Student: The target is the DUF2188 domain-containing protein from the Azotobacter group: MAKTEEYDMAIWSITFNKDGNTVKMVTESAAKPSVEEASRKVLELARREGFERRDNGGGNGAKEPALQLFERYGITLSGILKTG

The starting antibody Fv, numbered sequentially along each chain, is: VH: QVQLVQSGAEVKKPGASVKVSCKASGYKLEDHFLHWVRQAPGQGLEWMGYIRDGWGITKYNEKFRGKATMTSDTSASTAYMELSSLRSDDTAVYYCARKSDSSYSLGYWGQGTTVTVSS VL: DIVMTQSPSTLSASVGDRVTITCKASQDVEDYLAWYQQKPGKAPKLLISDASNLASGVPSRFSGSGSGTEFTLTISSLQPDDFATYFCQQRYILPRTFGQGTKLEIK

A model of the two together, with the target as the first chain:
Amino acid sequence: MAKTEEYDMAIWSITFNKDGNTVKMVTESAAKPSVEEASRKVLELARREGFERRDNGGGNGAKEPALQLFERYGITLSGILKTG
Amino acid sequence: QVQLVQSGAEVKKPGASVKVSCKASGYKLEDHFLHWVRQAPGQGLEWMGYIRDGWGITKYNEKFRGKATMTSDTSASTAYMELSSLRSDDTAVYYCARKSDSSYSLGYWGQGTTVTVSS
Amino acid sequence: DIVMTQSPSTLSASVGDRVTITCKASQDVEDYLAWYQQKPGKAPKLLISDASNLASGVPSRFSGSGSGTEFTLTISSLQPDDFATYFCQQRYILPRTFGQGTKLEIK
Repeated sequence: MAKTEEYDMAIWSITFNKDGNTVKMVTESAAKPSVEEASRKVLELARREGFERRDNGGGNGAKEPALQLFERYGITLSGILKTG
Repeated sequence: QVQLVQSGAEVKKPGASVKVSCKASGYKLEDHFLHWVRQAPGQGLEWMGYIRDGWGITKYNEKFRGKATMTSDTSASTAYMELSSLRSDDTAVYYCARKSDSSYSLGYWGQGTTVTVSS
Repeated sequence: DIVMTQSPSTLSASVGDRVTITCKASQDVEDYLAWYQQKPGKAPKLLISDASNLASGVPSRFSGSGSGTEFTLTISSLQPDDFATYFCQQRYILPRTFGQGTKLEIK
């Protein structure tokens, strides 16, 4: 319903594991992000924050975003939750 | 404007500990990695590790694991590095640093804190 | 750990000279390479990030090039303010490591 969505944009917490720690980022979306969408957002964050690469020669090309996260940065998603 | 201001010089005896502070202004400390770098007299630079309290991440160069403990107090906008069981070869200038605005290399540096360990 | 090796360790030069400092990485670091300048008693100053990106406020006579394992810092026309020690640093994998430094002295 358009009028309900008008002021109910949700804040989603995407959590991931980096170096044995659970890290949280937030994003705004009316719907729960898919694993693919969340993974792309964490990939953007990793680039934006200059995360160091994993020492194993991560892959390139048309791989799934979650696999790219792990191979490039050693990062795994752990959750997508509505905040609040 | 981003500034990092460190605590003053320290003279310590072997076996003591020291806690160096780094007060950040012009940004929220919890929103960026804060790095520590040391430089022994007349020597090069060594990266010691980084901390980002907003993400709960602390990462040490393994050379300094057990020697250095990095913490921060977000409400005081201050990061700390404690060095334990000091030895004469811990004598160095210790810097805190943050990435520049336009890159991931260290563009903002504290003025350095000289720690001298002598008997 | 990635070993960063600079050459030369000391370089004597005159104002107006073109100066080149080399940094070699023990393994491929792509373009994850920075150059710093340090004067006695002062903190390092970032000159170049990501192998070739000039930092804000740094004169255009400084330039960086290279990728992979070999990198070069060039000062096209040396000025009195440029006599200092220069360090490269890789940020590809942890720990971040610096080269041993190149001291640039007035001839």

Tutor: Every structure and outcome here comes from comparing computer predictions of the complex, and none is measured.

Student: What does light-chain Y92F + I93N do?

Tutor: Predicted affinity falls. In the starting design, light-chain Y92 rests against target R53, their backbones hydrogen-bonded, and light-chain I93 touches target R53 and D55. The variant has no reliable placement, so I can't tell which replacement is responsible. The start remains the incumbent.

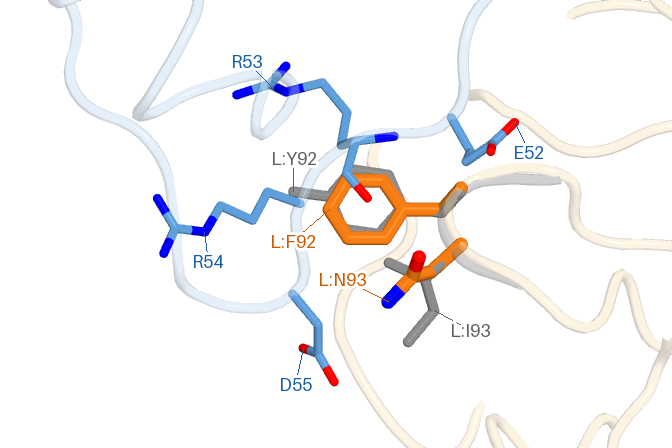
Light-chain Y92F + I93N beside target E52, R53, R54 and D55, with old side chains gray, new ones orange and target residues blue. The close-ups each come from a single predicted structure, whose polar contacts are dashed; the description keeps to bonds found in a majority of the models.

Student: How about heavy-chain H32F + light-chain Y92F?

Tutor: That ranks lower than the incumbent. Heavy-chain H32 has no consistent target contact, whereas light-chain Y92 meets target R53. Phenylalanine keeps tyrosine's ring without its hydroxyl, but the complex is too uncertain to show the consequences.

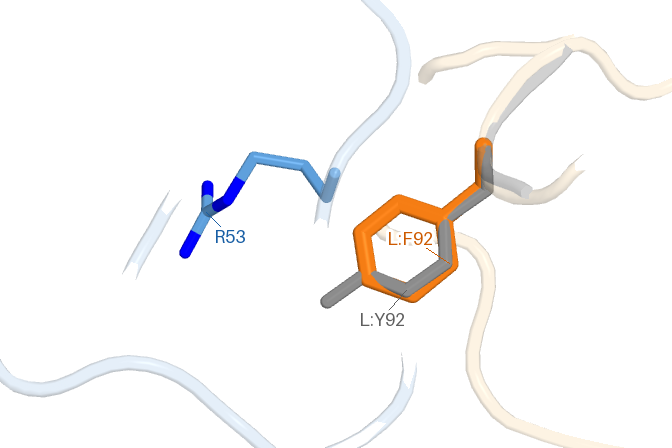
Light-chain Y92F beside target R53.

Student: And heavy-chain F33N alone?

Tutor: It is a poorer predicted binder. Heavy-chain F33, in CDR-H1, lies against target F51. The variant's position is unresolved, but a small polar amide probably substitutes badly for contact between aromatic rings.

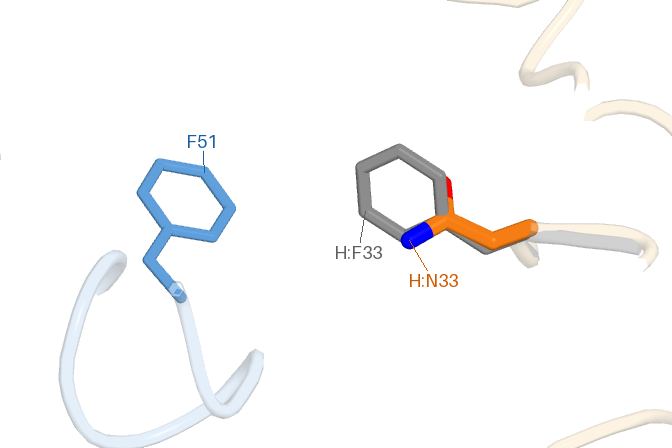
Heavy-chain F33N beside target F51.

Student: What happens with heavy-chain F33W + light-chain Y32I?

Tutor: The modelled interaction gets weaker. The ring facing target F51 grows, while CDR-L1 loses the ring lying against target R53. Crowding or lost packing could be the cause, though no dependable arrangement emerges to distinguish them.

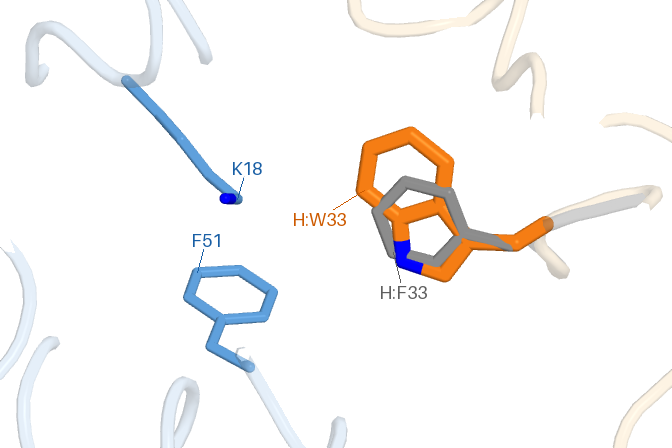
Heavy-chain F33W near target K18 and F51.

Student: What about heavy-chain I57T + light-chain Y92R?

Tutor: Predicted affinity is about the same, and the incumbent stays. The antibody sits differently, however. Heavy-chain I57, in CDR-H2, touches target K18, N21 and V23, while threonine finds no regular partner. Light-chain residue 92 leaves target R53 to lie against target Y7 and form a backbone hydrogen bond with D8. Similar rankings can hide different interfaces.

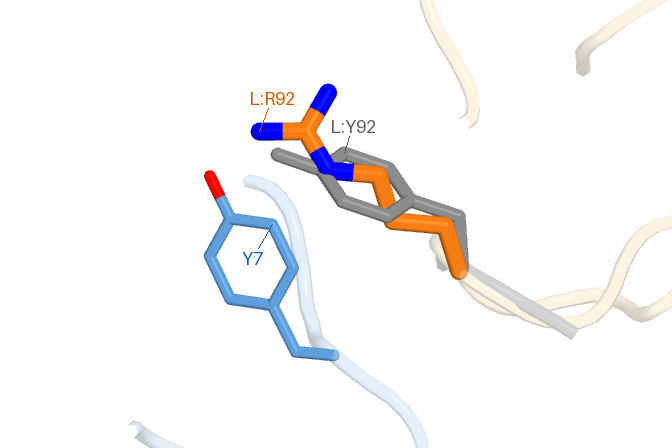
Light-chain Y92R beside target Y7.

Student: How does heavy-chain W55H + light-chain Y32E fare?

Tutor: Predicted affinity is lower. Heavy-chain W55, in CDR-H2, spreads across target V23, L45, E49 and F51, a mostly hydrophobic patch that histidine may cover less well. The light chain also gives up a ring against target R53. The variant cannot be placed with confidence, so either might matter.

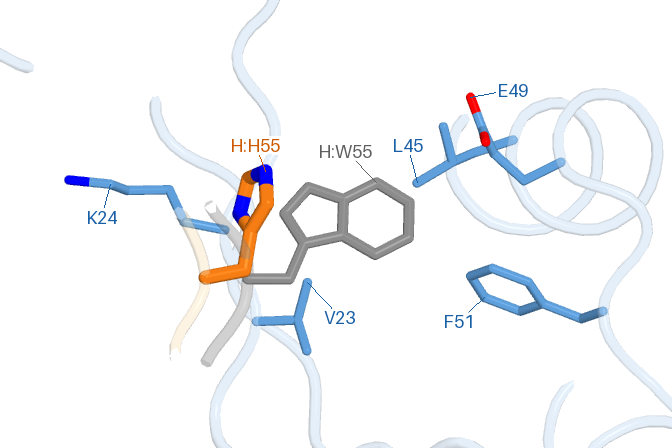
Heavy-chain W55H among target V23, K24, L45, E49 and F51.

Student: And light-chain E30Y + L94N?

Tutor: It ranks lower. Light-chain E30 forms a salt bridge with target R53, and light-chain L94 leans on target E52. The replacements remove a complementary charge and a nonpolar surface, both plausible costs, although the new contacts are unclear.

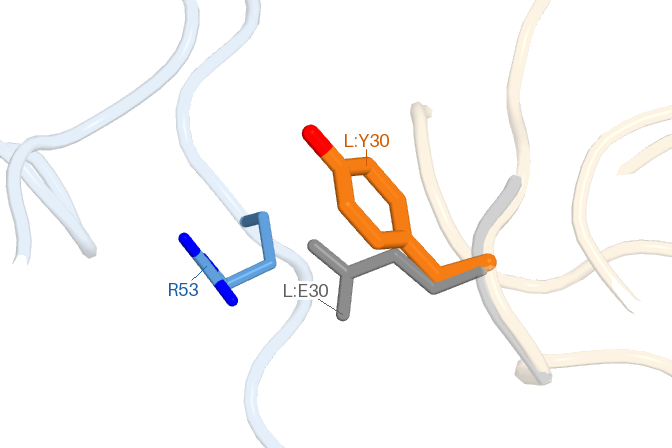
Light-chain E30Y beside target R53.

Student: What comes of heavy-chain I57M + light-chain I93N?

Tutor: Predicted affinity rises, making this the incumbent. The methionine keeps contact with target K18 but lets go of N21 and V23. The asparagine, in CDR-L3, only grazes target E52 and R53, where isoleucine packs against R53 and D55. Meanwhile, neighboring light-chain Y92 gains hydrogen bonds to the side chain and backbone of target D55. These may outweigh the lost packing, but neither replacement can take the credit alone.

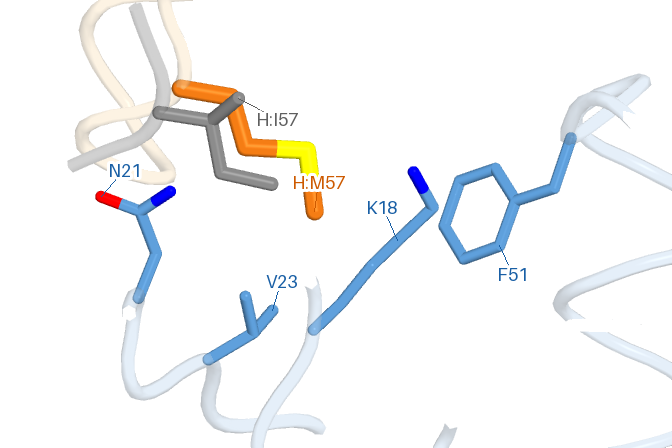
Heavy-chain I57M near target K18, N21, V23 and F51.

Student: What does heavy-chain K28T + K99P do to that design?

Tutor: Predicted affinity falls sharply. Neither lysine steadily touches the target, and the variant has no trustworthy placement, so contacts don't explain it. Proline restricts the backbone and might distort CDR-H3, but that is conjecture.

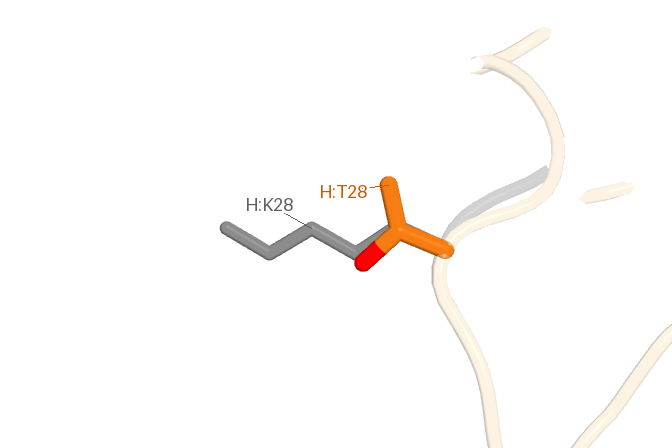
Heavy-chain K28T, with no target residue close enough to draw.

Student: And heavy-chain F33N + light-chain Y92F?

Tutor: That is a far poorer predicted binder. In the incumbent, heavy-chain F33 meets target F51, while light-chain Y92 lies along target R53, D55, N56 and G57, hydrogen-bonding to all but N56. Losing the heavy-chain ring and the light-chain hydroxyl could loosen both areas, though the resulting geometry is uncertain.

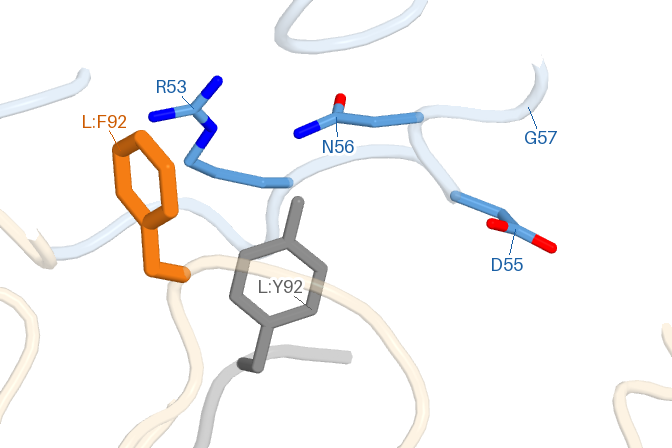
Light-chain Y92F along target R53, D55, N56 and G57.

Student: How about light-chain Y32D + L94F?

Tutor: The modelled interaction gets weaker, and the antibody shifts. Light-chain residue 32 trades packing and a hydrogen bond with target R53 for salt bridges with R47 and R48, while light-chain residue 94 still touches target E52. Other contacts form, including a salt bridge from light-chain E30 to target R47. But heavy-chain Y50 loses its hydrogen bond to target E52, and heavy-chain R52 and W55 lose target E49. The new charge pairs apparently fail to compensate.

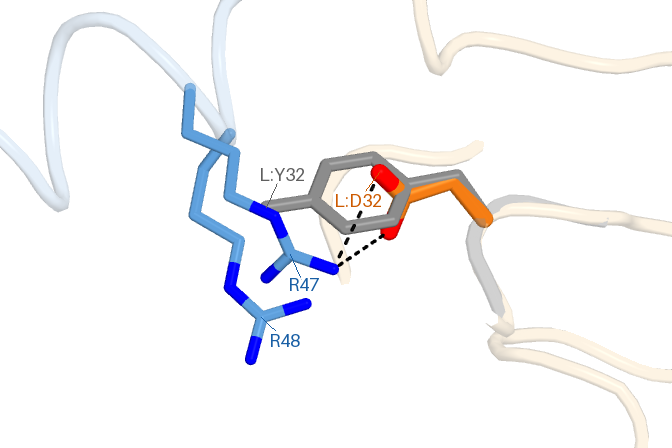
Light-chain Y32D beside target R47 and R48.

Student: What happens with heavy-chain G107S?

Tutor: It ranks higher and becomes the incumbent. Neither glycine nor serine at this CDR-H3 position holds a target contact, so the effect is presumably indirect, perhaps through loop shape. Target R47 gains a salt bridge with light-chain D31 and a hydrogen bond with light-chain Y32. Heavy-chain K99 takes over contact with target E49 from heavy-chain Y104, which also loses its hydrogen bonds to the backbone of target R47 and R48.

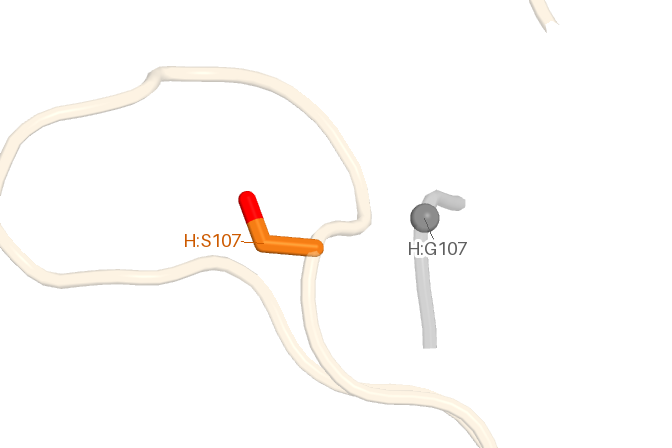
Heavy-chain G107S, with no target residue close enough to draw.

Student: What does heavy-chain F33N do in this background?

Tutor: Predicted affinity is much lower. The ring against target F51 is gone, and no clear binding arrangement remains. As in round three, the replacement stands alone, which suggests that this aromatic contact anchors the interface.

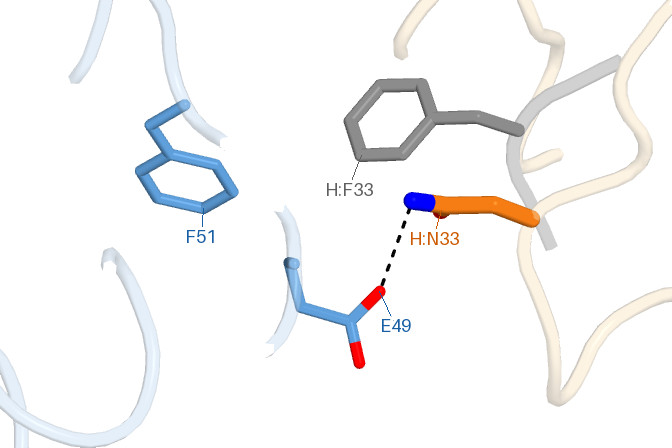
Heavy-chain F33N near target E49 and F51.

Student: And heavy-chain S105G + light-chain Y92F?

Tutor: This is a better predicted binder, and both replacements carry forward. Heavy-chain residue 105, in CDR-H3, has no stable contact either way. Light-chain residue 92 loses its backbone hydrogen bond with target R53, but its packing extends from R53 to N56 and G57.

Heavy-chain Y50 moves its hydrogen bond from target E52 to the backbone of G50, and heavy-chain W55 gains one to the backbone of target K24. Target E49 leaves heavy-chain R52 and W55 for heavy-chain F33. Glycine's flexibility may permit this resettling. Light-chain Y92F also appears in losing rounds and never alone, so its own contribution is unknown.

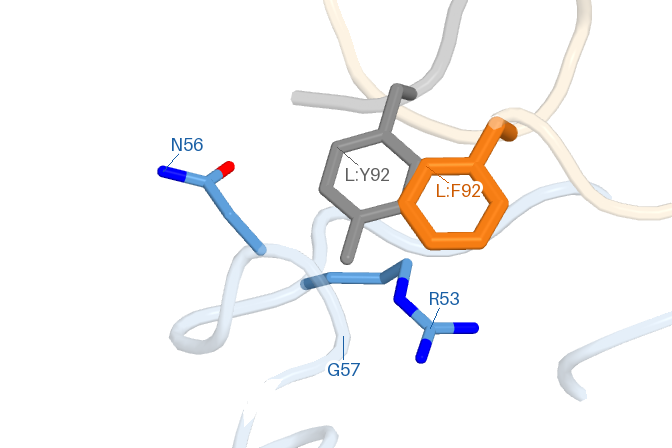
Light-chain Y92F beside target R53, N56 and G57.

Student: What about heavy-chain F33N + S102D?

Tutor: It ranks lower than the incumbent. Phenylalanine covers target E49 and F51, whereas asparagine merely brushes E49. Heavy-chain residue 102 has no steady partner before or after. Heavy-chain R52 and W55 regain target E49, but heavy-chain M57 loses target F51, and hydrogen bonds to target G50 and E44 disappear. Uncovering target F51 is a likely cause, consistent with the earlier rounds.

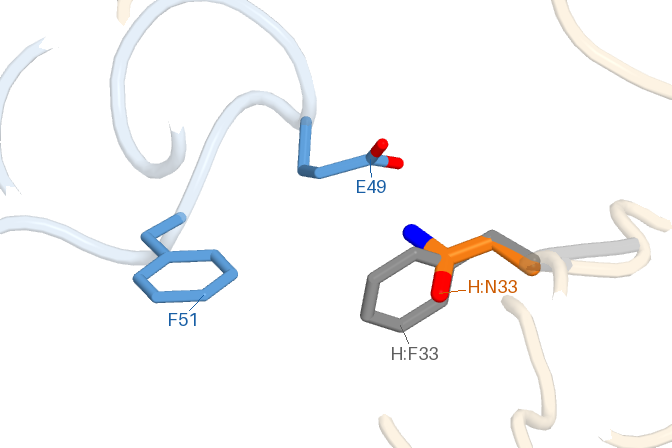
Heavy-chain F33N beside target E49 and F51.

Student: Which design comes out best overall?

Tutor: The one carrying heavy-chain I57M + S105G + G107S and light-chain Y92F + I93N. It ranks far higher than the start, with moderate confidence in its predicted interface.

Its sequence is: VH: QVQLVQSGAEVKKPGASVKVSCKASGYKLEDHFLHWVRQAPGQGLEWMGYIRDGWGMTKYNEKFRGKATMTSDTSASTAYMELSSLRSDDTAVYYCARKSDSSYGLSYWGQGTTVTVSS VL: DIVMTQSPSTLSASVGDRVTITCKASQDVEDYLAWYQQKPGKAPKLLISDASNLASGVPSRFSGSGSGTEFTLTISSLQPDDFATYFCQQRFNLPRTFGQGTKLEIK

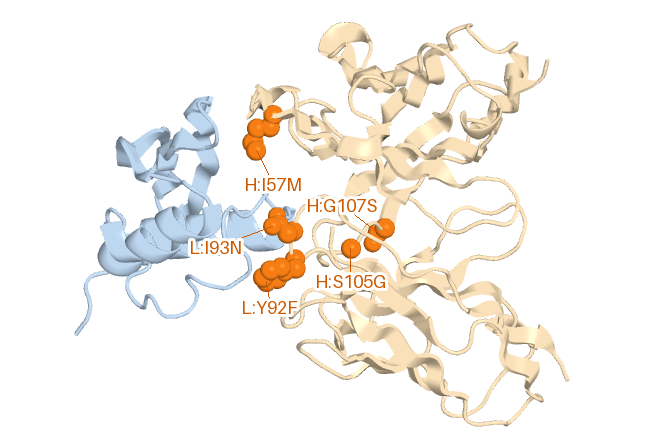
The whole final complex, with the target pale blue, the binder pale orange and side chains that differ from the start as orange spheres.

Student: So what does this target want from a binder?

Tutor: The predictions favor hydrophobic cover around target F51: an aromatic ring at heavy-chain F33, a broad ring at heavy-chain W55 that also reaches target V23 and L45, and a flexible nonpolar side chain at heavy-chain M57. Along the target loop from E52 to G57, they favor packing from light-chain F92 and L94, with polar light-chain N93 hydrogen-bonding to the backbone of target R53.

Complementary charges and hydrogen bonds complete the modelled interface. Light-chain D31 and D50 pair with target R47, and heavy-chain K59 with target D19 and E52. Heavy-chain Y104 bonds to target E44, while heavy-chain Y50 and light-chain R91 and R96 bond to the target's backbone. Small residues at heavy-chain 105 and 107 accompany this arrangement without steady contacts, though only serine at 107 shows a benefit by itself.

Above all, the predictions disfavor asparagine at heavy-chain 33. Paired replacements give weaker grounds to avoid tryptophan there, histidine at heavy-chain 55, proline at heavy-chain 99 and loss of the ring at light-chain 32.